Client: I have a minibinder of 69 residues set against a nuclear transport factor 2 family protein from Nocardia, possibly just one domain of it. I want to know what makes the design better or worse against this target.
Target sequence: SELGFSTRAVHAGFDPEGRGHRGRDAIAAFWDKAIAATESIEFLFGDSFACGSEVAFTGLIRSTLGGHVIDAEGVFTYRVDEAGKIAALRAYWEVDRAMKTARPA
Starting binder sequence: DEEFDIDLDEDEEIDEEEFYELLEKVAEFLKEGKSKEANKLMKFLIKQSKKNPEFSELFFEFLIENSNQ

Co-folded model of the target and the binder:
Amino acid sequence: SELGFSTRAVHAGFDPEGRGHRGRDAIAAFWDKAIAATESIEFLFGDSFACGSEVAFTGLIRSTLGGHVIDAEGVFTYRVDEAGKIAALRAYWEVDRAMKTARPA
Amino acid sequence: DEEFDIDLDEDEEIDEEEFYELLEKVAEFLKEGKSKEANKLMKFLIKQSKKNPEFSELFFEFLIENSNQ
């Protein structure tokens, strides 16, 4: 399986296979933990682009965590396989950049 | 192509069930390599999610539930 999230710094585009969470159970466990730790989570979309079986989105994921709001601006992609399932799920964002947006909710 | 059977009127309000079903339709278009159609529908869904921020959670749910094992 090629499923996973990539949480890379400015060089995420140079390692599209980057280390993330692989497989449905690992991805779900990650999101369950992230959701349990946050008061809210929202995707604020910019635009989208598609080619072949893959779509890319610009925008940010806005999270409220510990009374603070953090905006993880980035590029997010997913690719669908011949069975209609998401075979690759990637996120290109920079932790330092996101943390600089932190502010009281 | 330029012609969907689905009416993509931006003023039309859709509910959570319709939003999720249309996300499934995007995946069907991508599976078939119909990226132009997939993106047209995705742009419509993006506009809907800007009107109804709670749809963001449905998007995350869709990604998780439709991920390959």
């Amino acid at each position: 399986s090629e499923l996973g999230f990539s949480t890379r710094a400015v060089h995420a585009g140079f390692d599209p296979e980057g280390r993330g969470h692989r497989g449905r159970d690992a991805i779900a466990a990650f999101w369950d933990k992230a959701i349990a730790a946050t008061e809210s989570i929202e995707f604020l979309f910019g635009d989208s682009f598609a080619c072949g079986s893959e779509v890319a989105f610009t925008g940010l994921i806005r999270s409220t965590l510990g009374g603070h709001v953090i905006d993880a601006e980035g590029v997010f992609t997913y690719r669908v396989d011949e069975a209609g399932k998401i075979a690759a799920l990637r996120a290109y964002w920079e932790v330092d950049r996101a943390m600089k947006t932190a502010r009281p909710a | 192509d330029e012609e969907f059977d689905i009416d993509l009127d931006e003023d039309e309000e859709i509910d959570e069930e319709e939003f999720y079903e249309l996300l499934e339709k995007v995946a069907e278009f991508l599976k078939e390599g119909k990226s132009k159609e997939a993106n047209k529908l995705m742009k419509f869904l993006i506009k809907q999610s800007k009107k109804n921020p709670e749809f963001s959670e449905l998007f995350f749910e869709f990604l998780i539930e439709n991920s390959n094992q």
How does the starting design sit?

Consultant: It lays three helices across a mostly nonpolar face of the target. Helix 1 places Leu30 against the target's Val55, Tyr78 and Val80, with Lys31 beside Glu82. In helix 2, Asn39 hydrogen-bonds to the target's Ser48, and Lys43 forms a salt bridge with Asp47. Helix 3 contributes Phe59, Phe60, Leu63 and Ile64, which lie against target residues such as Trp31, Phe43, Tyr78 and Leu89. The tail after helix 3 runs alongside Ile86. Both the structures and the verdicts on binding come from computed models of the complex and how convincing their interfaces look; nothing is measured, so whether any version really binds is unknown. Each mutant is compared with the best design so far, which I call the parent sequence.

Client: Take S56R first. Ser56 sits in helix 3, and its side chain hydrogen-bonds to the backbone of the target's Phe43. Does the substitution weaken or strengthen the predicted grip?

Consultant: It weakens the predicted grip, by a large margin, and the parent sequence stays as it is. The model finds no reliable placement for Arg56, so there are no new contacts to read. A likely reason is size: Arg is much longer than Ser, and it brings a charge to a spot where a small polar group fits.

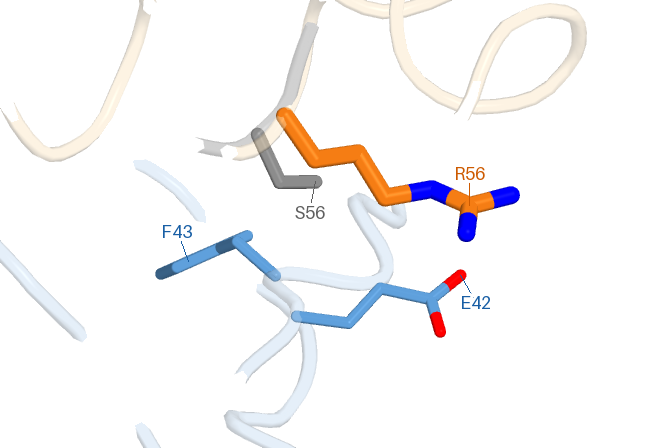
S56R near the target's Glu42 and Phe43, with the old side chain in gray, the new one in orange and the target's residues in blue. These views use one predicted model apiece and draw its polar contacts as dashes; the text goes by what most predictions agree on, which may be fewer bonds.

Client: Now L30H, in helix 1. Leu30 rests on the target's Ser53, Glu54, Val55, Tyr78 and Val80. If we swap in this variant, is the binder expected to hold on any differently?

Consultant: Yes, it is predicted to lose hold, and badly. The parent sequence is unchanged. His30 keeps only Val80, and the neighboring Lys31 and Ser35 give up contacts as well. His is more polar than Leu, which probably suits this largely nonpolar patch less well.

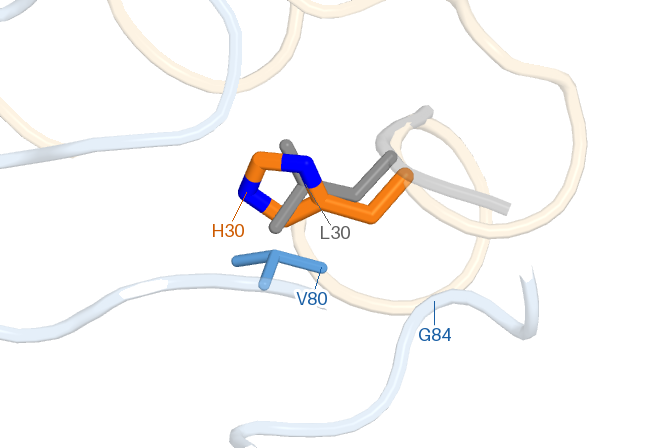
L30H near the target's Val80 and Gly84.

Client: The next mutant carries two substitutions, K31N and N68Y. Lys31, in helix 1, lies along the target's Glu82, Ala83 and Gly84. Asn68, in the tail, shares a backbone-to-backbone hydrogen bond with Ile86. Is the target predicted to be bound less tightly?

Consultant: Yes, less tightly, so neither substitution is kept. Asn31 hydrogen-bonds to the backbone of Asp81 and Glu82, while Tyr68 reaches Ala28 but loses the bond to Ile86. Away from the changes, Ser56 drops its bond to Phe43. Lost hydrogen bonds may explain the decline, but this pair cannot show which substitution is responsible.

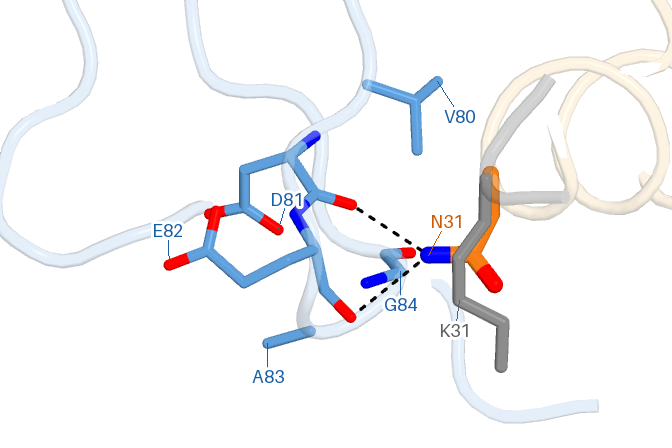
K31N near the target's Val80, Asp81, Glu82, Ala83 and Gly84.

Client: Another pair: N39W and E65R. Asn39, in helix 2, hydrogen-bonds to both the side chain and the backbone of the target's Ser48 and touches Phe49 and Ala50. Glu65, in helix 3, only comes near Lys85. Is the complex expected to be more or less stable?

Consultant: Much less stable, according to the prediction, and the parent sequence stands. Neither Trp39 nor Arg65 gets a trustworthy position in the model. Trp is far bulkier than Asn, which may be part of the trouble, but Arg65 arrived with it and the two effects cannot be separated.

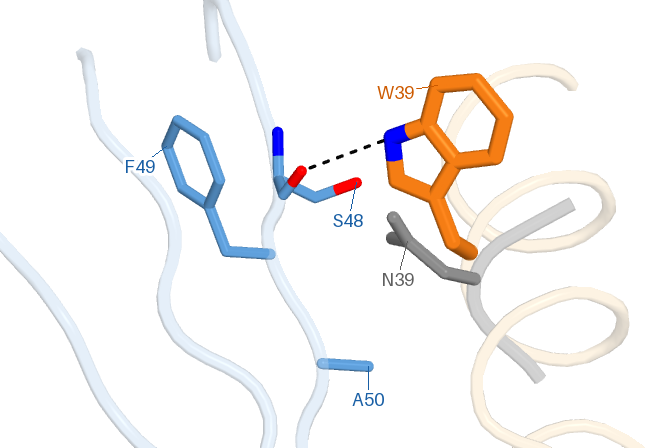
N39W near the target's Ser48, Phe49 and Ala50.

Client: Consider N68H alone. Asn68 still has its backbone-to-backbone hydrogen bond with the target's Ile86. Does His weaken or strengthen the predicted grip?

Consultant: Neither; the predicted grip is essentially unchanged, and Asn68 stays. His68 keeps the bond to Ile86, adds a hydrogen bond to Asp81 and leans on Lys85. The contacts do not explain why these additions bring no gain.

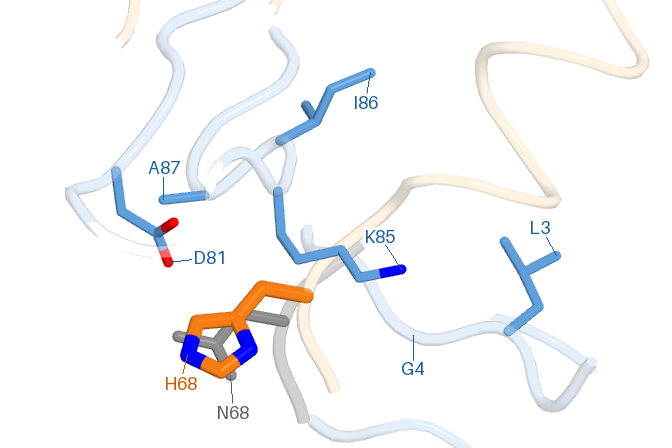
N68H near the target's Leu3, Gly4, Asp81, Lys85, Ile86 and Ala87.

Client: One position earlier in the tail is S67L. Ser67 merely grazes the target's Arg24, Ile27 and Ile86. Would the binder be expected to hold on any differently?

Consultant: Yes, it is predicted to hold on better. S67L is carried forward into the parent sequence. Leu67 now sits firmly against those same three residues, and its backbone hydrogen-bonds to Arg24. The likely reason is that a larger, nonpolar side chain covers Ile27 and Ile86 better than Ser can.

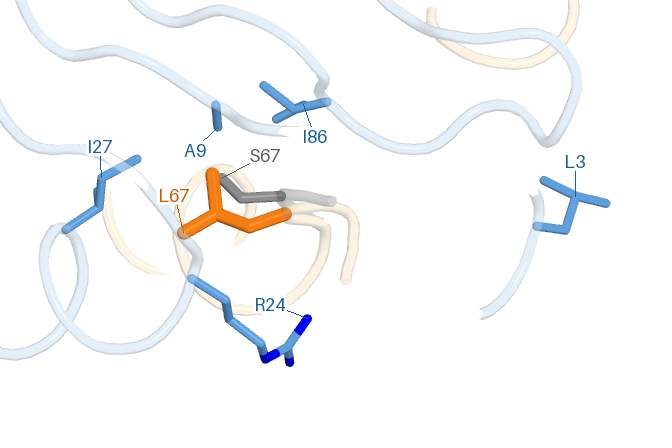
S67L near the target's Leu3, Ala9, Arg24, Ile27 and Ile86.

Client: With Leu67 in place, look at F62Y. Phe62, in helix 3, lies only loosely near the target's Ile86. Is the target predicted to be bound less tightly?

Consultant: No, about equally tightly, so Phe62 stays. Tyr62 also remains at the margin, near Tyr78 and Ile86. Around it, Asn66 gains a hydrogen bond to Lys85, while Leu30, Phe59 and Ile64 each lose a contact. Tyr is Phe with an added hydroxyl, and at so loose a position that probably matters little.

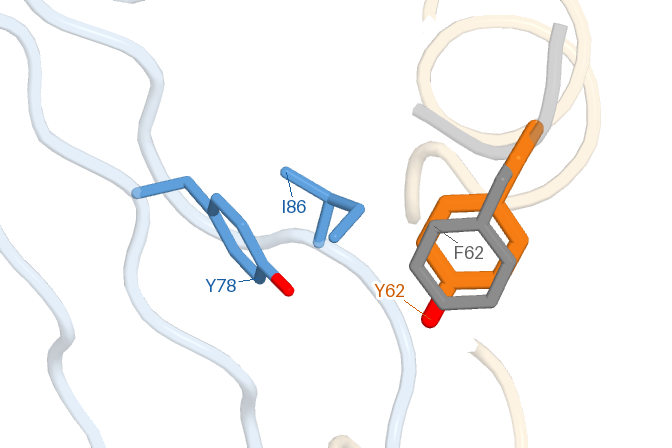
F62Y near the target's Tyr78 and Ile86.

Client: Next is Q69D, at the very end of the binder. Gln69 hovers near the target's Gly4, Phe5 and Arg24. Would the complex be expected to be more or less stable?

Consultant: About equally stable by prediction, and the parent sequence is unchanged. Asp69 does form a salt bridge with Arg24, as opposite charges would allow. However, Glu65 loses its backbone hydrogen bond to Arg24, and Asn68 loses one to Thr7. Those losses may cancel the gain.

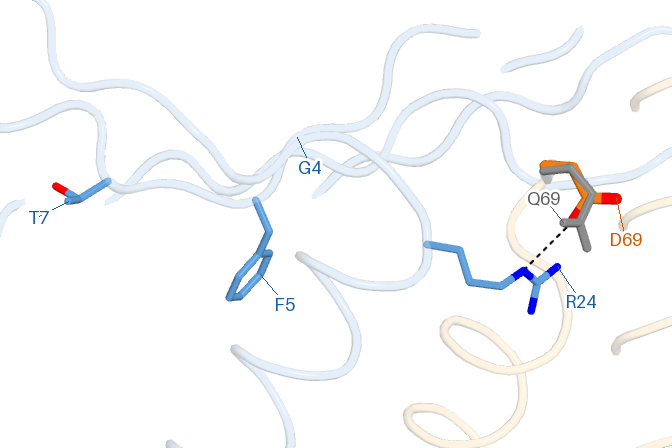
Q69D near the target's Gly4, Phe5, Thr7 and Arg24.

Client: Now two substitutions in helix 1, V26L and K31E. Val26 lightly meets the target's Tyr78, and Lys31 now rests on Gly84. Do they weaken or strengthen the predicted grip?

Consultant: They weaken it greatly in the prediction, and neither is kept. Leu26 still meets Tyr78 only lightly. Glu31 lies against Glu82 and Gly84, while Ser35 and Asn39 lose contacts in helix 2. Placing one negative charge beside another is a plausible cause, though V26L came along and its share is unknown.

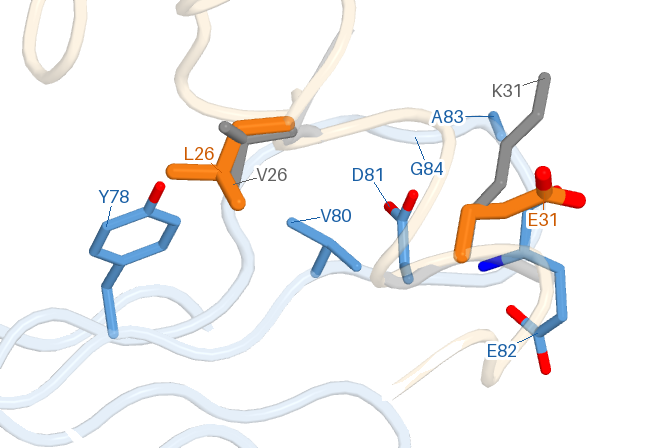
V26L and K31E near the target's Tyr78, Val80, Asp81, Glu82, Ala83 and Gly84.

Client: Position 31 changes again in K31A, this time together with F60I. Lys31 rests on the target's Gly84, and Phe60, in helix 3, lies against Trp31 and Phe43. Is the binder expected to hold on any differently?

Consultant: Yes, it is predicted to hold on better, and both substitutions join S67L in the parent sequence. Ala31 only skims Val80, Asp81, Glu82 and Gly84. Ile60 keeps Trp31 and Phe43 and adds Ile41. Elsewhere, Lys50 now hydrogen-bonds to the backbone of Phe45, though a few contacts in helix 3 and the tail are lost. Ile is nonpolar like Phe, so it plausibly suits the same pocket, but the gain belongs to the pair and cannot be divided.

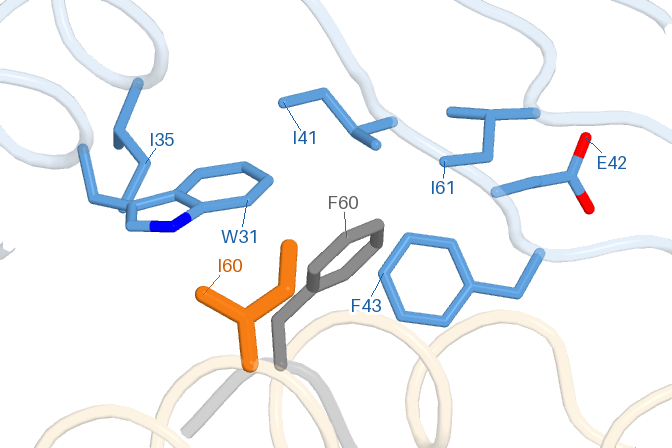
F60I near the target's Trp31, Ile35, Ile41, Glu42, Phe43 and Ile61.

Client: From that new parent sequence, take A27F in helix 1. Ala27 comes close to the target's Val80 and Gly84 without pressing on them. Is the target predicted to be bound less tightly?

Consultant: Yes, far less tightly, and Ala27 stays. Phe27 itself gains contacts with Tyr78, Val80 and Ile86. Meanwhile, Leu30 and Met42 both lose Tyr78, and Lys50 loses its hydrogen bond to Phe45. Phe is much larger than Ala, so it probably pushes its neighbors out of place.

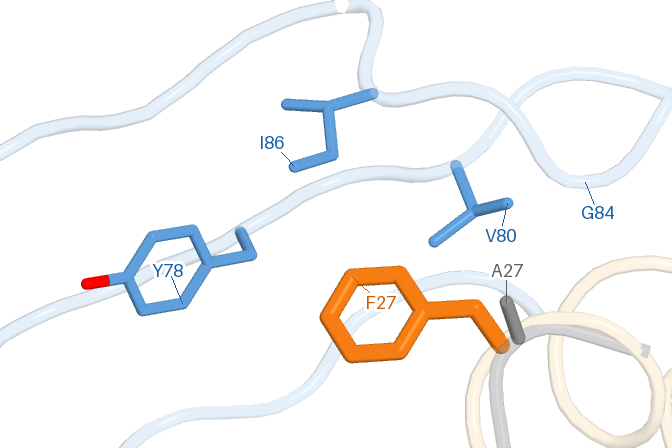
A27F near the target's Tyr78, Val80, Gly84 and Ile86.

Client: The same A27F also appears alongside E65D. Ala27 is as before, and Glu65 just brushes the target's Arg24. Is this complex expected to be more or less stable?

Consultant: Much less stable, again by prediction, so neither substitution is carried forward. The whole binder shifts on the target. Phe27 touches Tyr78 and Ile86, and its backbone hydrogen-bonds to Tyr78, while Asp65 has no lasting contact. The losses at Leu30, Met42 and Lys50 recur. Since A27F alone does similar predicted harm, the bulk of Phe27 is the likelier cause.

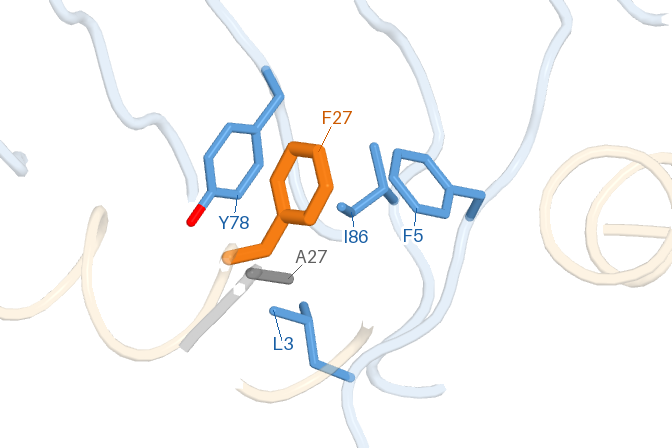
A27F, from the mutant that also carries E65D, near the target's Leu3, Phe5, Tyr78 and Ile86.

Client: What about E28L, also in helix 1? Glu28 has no steady contact with the target. Does Leu weaken or strengthen the predicted grip?

Consultant: Neither; the predicted grip stays about the same, and Glu28 is retained. Leu28 does no more than approach the target's Ala83. A side chain with so little to touch probably has little influence, whether charged or nonpolar.

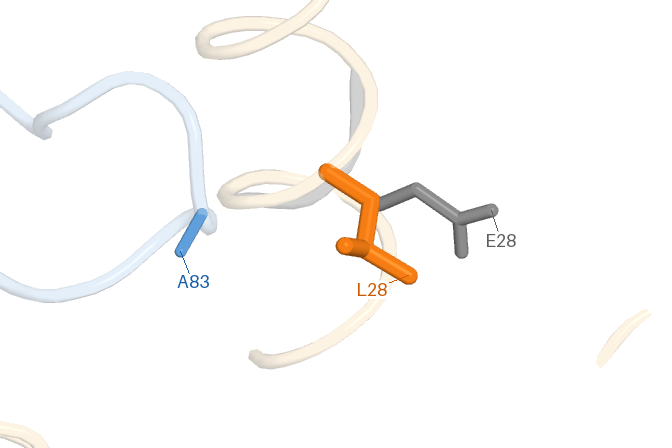
E28L near the target's Ala83.

Client: Back to helix 2 with N39Y. Asn39 has its two hydrogen bonds to the target's Ser48 and its contacts with Phe49 and Ala50. Would the binder be expected to hold on any differently with Tyr there?

Consultant: Yes, it is predicted to lose hold, and the parent sequence keeps Asn39. Tyr39 still rests on Ser48 but makes neither hydrogen bond. Nearby, Lys43 loses its bond to the backbone of Ser48, and Met42 loses Tyr78. Tyr is larger than Asn and lacks its amide group, which likely accounts for the lost pairing.

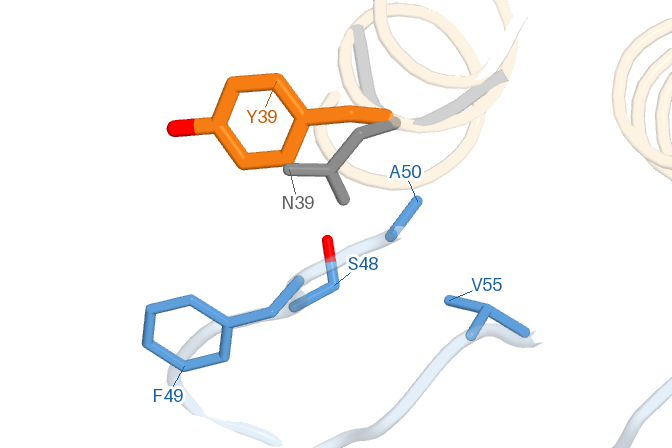
N39Y near the target's Ser48, Phe49, Ala50 and Val55.

Client: E21R reverses a charge in helix 1, where Glu21 has no steady contact with the target. Is the target predicted to be bound less tightly?

Consultant: No, about equally tightly, and the parent sequence is unchanged. Arg21 finds no steady contact either. At this distance from the interface, even a reversed charge seems to count for little.

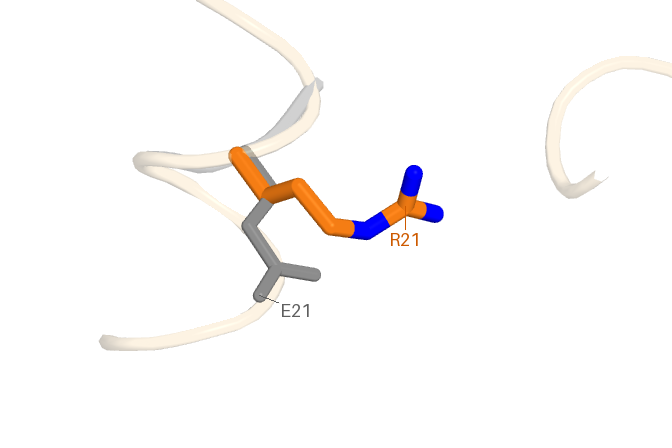
E21R, with no target residue close enough to be drawn.

Client: Another pair is L63K with Q69M. Leu63, in helix 3, is pressed against the target's Tyr78, Ile86 and Leu89. Gln69, at the tail's end, passes near Thr7, Arg8 and Arg24. Is the complex expected to be more or less stable?

Consultant: Much less stable by prediction, and neither substitution is kept. Lys63 retains Ile86 and Leu89 but loses Tyr78, while Met69 settles on Arg24. Met42 and Asn68 each lose a contact too. A charged Lys among nonpolar neighbors is the more obvious suspect, but the pair does not prove it.

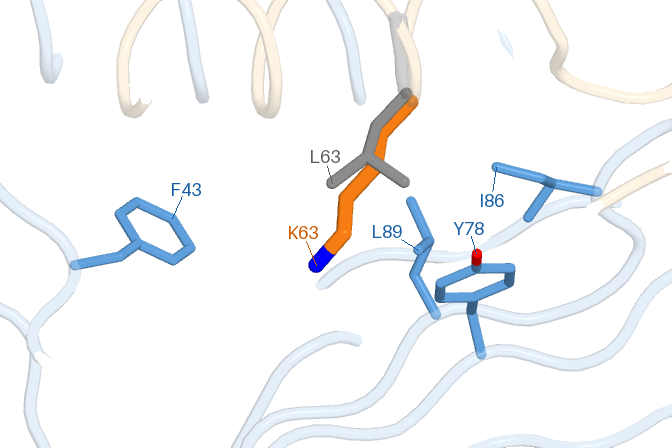
L63K near the target's Phe43, Tyr78, Ile86 and Leu89.

Client: Consider E57K in helix 3. Glu57 has only a passing contact with the target's Ile41. Does this charge reversal weaken or strengthen the predicted grip?

Consultant: Neither; the prediction is about the same, and Glu57 remains. Lys57 has no steady contact, while Ile46 picks up one with Asp47. Glu57 had little to lose, which probably explains the small effect.

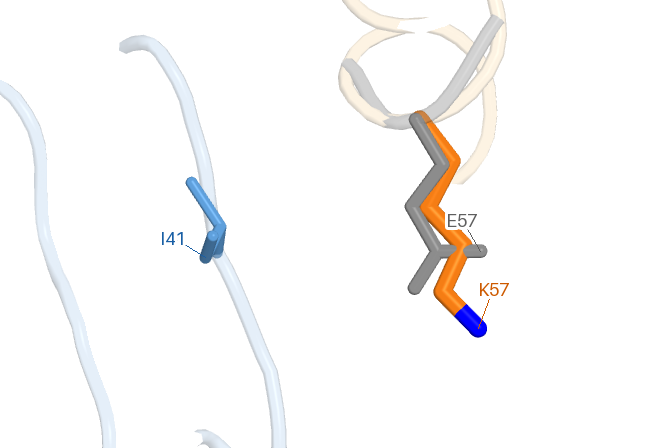
E57K near the target's Ile41.

Client: Now E65D and Q69D together. Glu65 skirts the target's Arg24, and Gln69 lies loosely near Thr7, Arg8 and Arg24. Would the binder be expected to hold on any differently?

Consultant: Not really; the predicted hold is about the same, and the parent sequence stands. Asp65 and Asp69 both stay near Arg24, but neither forms a salt bridge with it. Opposite charges alone do not seem to secure a firm contact here.

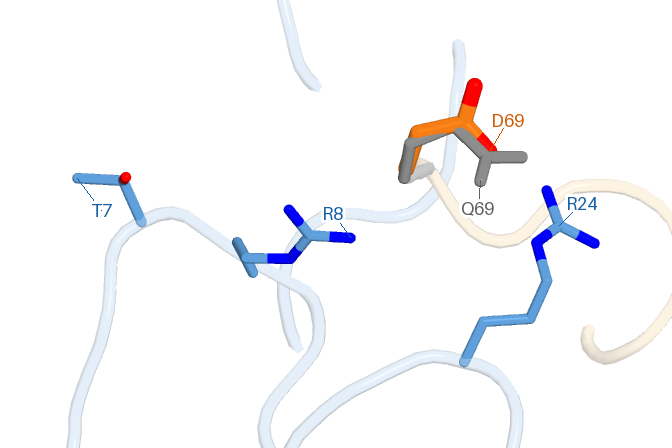
Q69D, from the mutant that also carries E65D, near the target's Thr7, Arg8 and Arg24.

Client: S56K comes with I64V, both in helix 3. Ser56 touches the target's Glu42 and Phe43 and hydrogen-bonds to the backbone of Phe43. Ile64 lies against Trp31. Is the target predicted to be bound less tightly?

Consultant: Yes, far less tightly, and neither substitution is kept. The binder adopts a different pose, in which Lys56 forms a salt bridge with Asp32 and Val64 touches Arg24 and Ala28. Lys, like Arg, is long and charged, so it probably cannot take Ser56's place beside Phe43. How much I64V contributes is unknown.

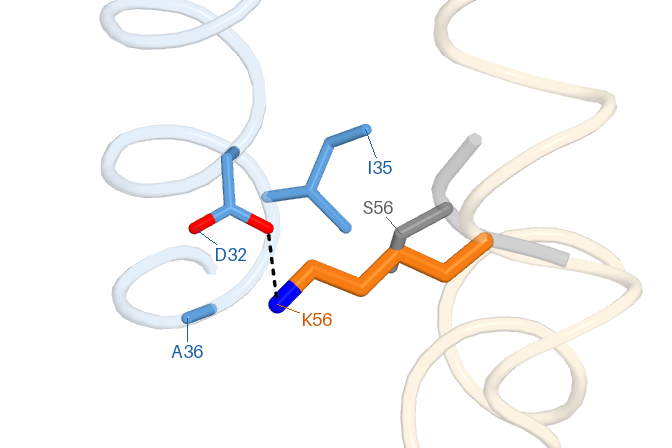
S56K near the target's Asp32, Ile35 and Ala36.

Client: Which design comes out best overall?

Consultant: The one carrying S67L, K31A and F60I. It is predicted to bind far better than the starting design, and its modelled interface is a confident one.
Final binder sequence: DEEFDIDLDEDEEIDEEEFYELLEKVAEFLAEGKSKEANKLMKFLIKQSKKNPEFSELFIEFLIENLNQ

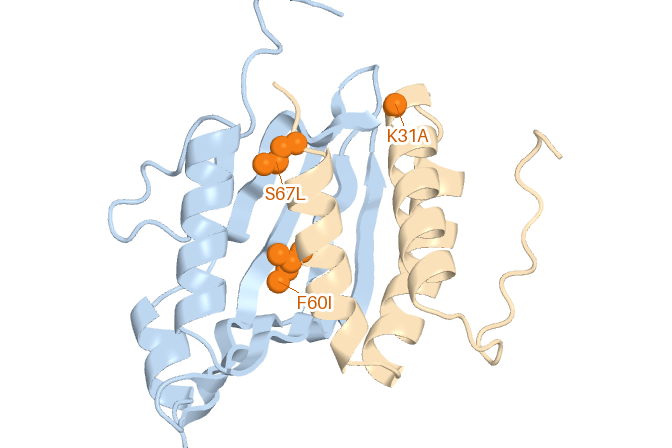
The whole final complex, with the target in pale blue, the binder in pale orange and the side chains that differ from the start shown as orange spheres.

Client: What, then, does this target want from a binder?

Consultant: The predictions favor a nonpolar core with a few well-placed polar contacts. Leu30, Phe59 and Leu63 meet the target's Tyr78, while Ile60 and Ile64 lie against Trp31. Position 30 calls for a nonpolar side chain, since His costs a great deal in the prediction. Position 63 probably does too, though Lys was tried there only alongside Q69M. Position 60 accepts Ile as well as Phe, and Leu at position 67 helps by covering Ile27 and Ile86.

The polar positions are more exacting. Asn39 pairs with Ser48, and the aromatic replacements tried there accompany predicted losses, although Trp came with a second substitution. Ser56 appears to need to stay small and uncharged beside Phe43, as both Arg and Lys coincide with large predicted losses. Lys43 bridges to Asp47 and was never varied, so keeping it is the cautious choice.

Position 27 favors something small, because Phe does large predicted harm. At position 31, Ala is part of an improvement, while Asn and Glu appear in weaker mutants; every one of those came with a partner, so the preference is tentative. Glu beside the target's Glu82 looks especially unpromising.

Changes at the margins, such as positions 21, 28, 57 and 62, barely alter the prediction. The same holds for Asp at position 69, even where it gains a salt bridge. The predictions therefore favor protecting the nonpolar core and the Asn39 and Ser56 hydrogen bonds, and avoiding bulk or charge where the fit is close. A new contact is not enough by itself: Phe27 gains several, yet the predicted binding still falls.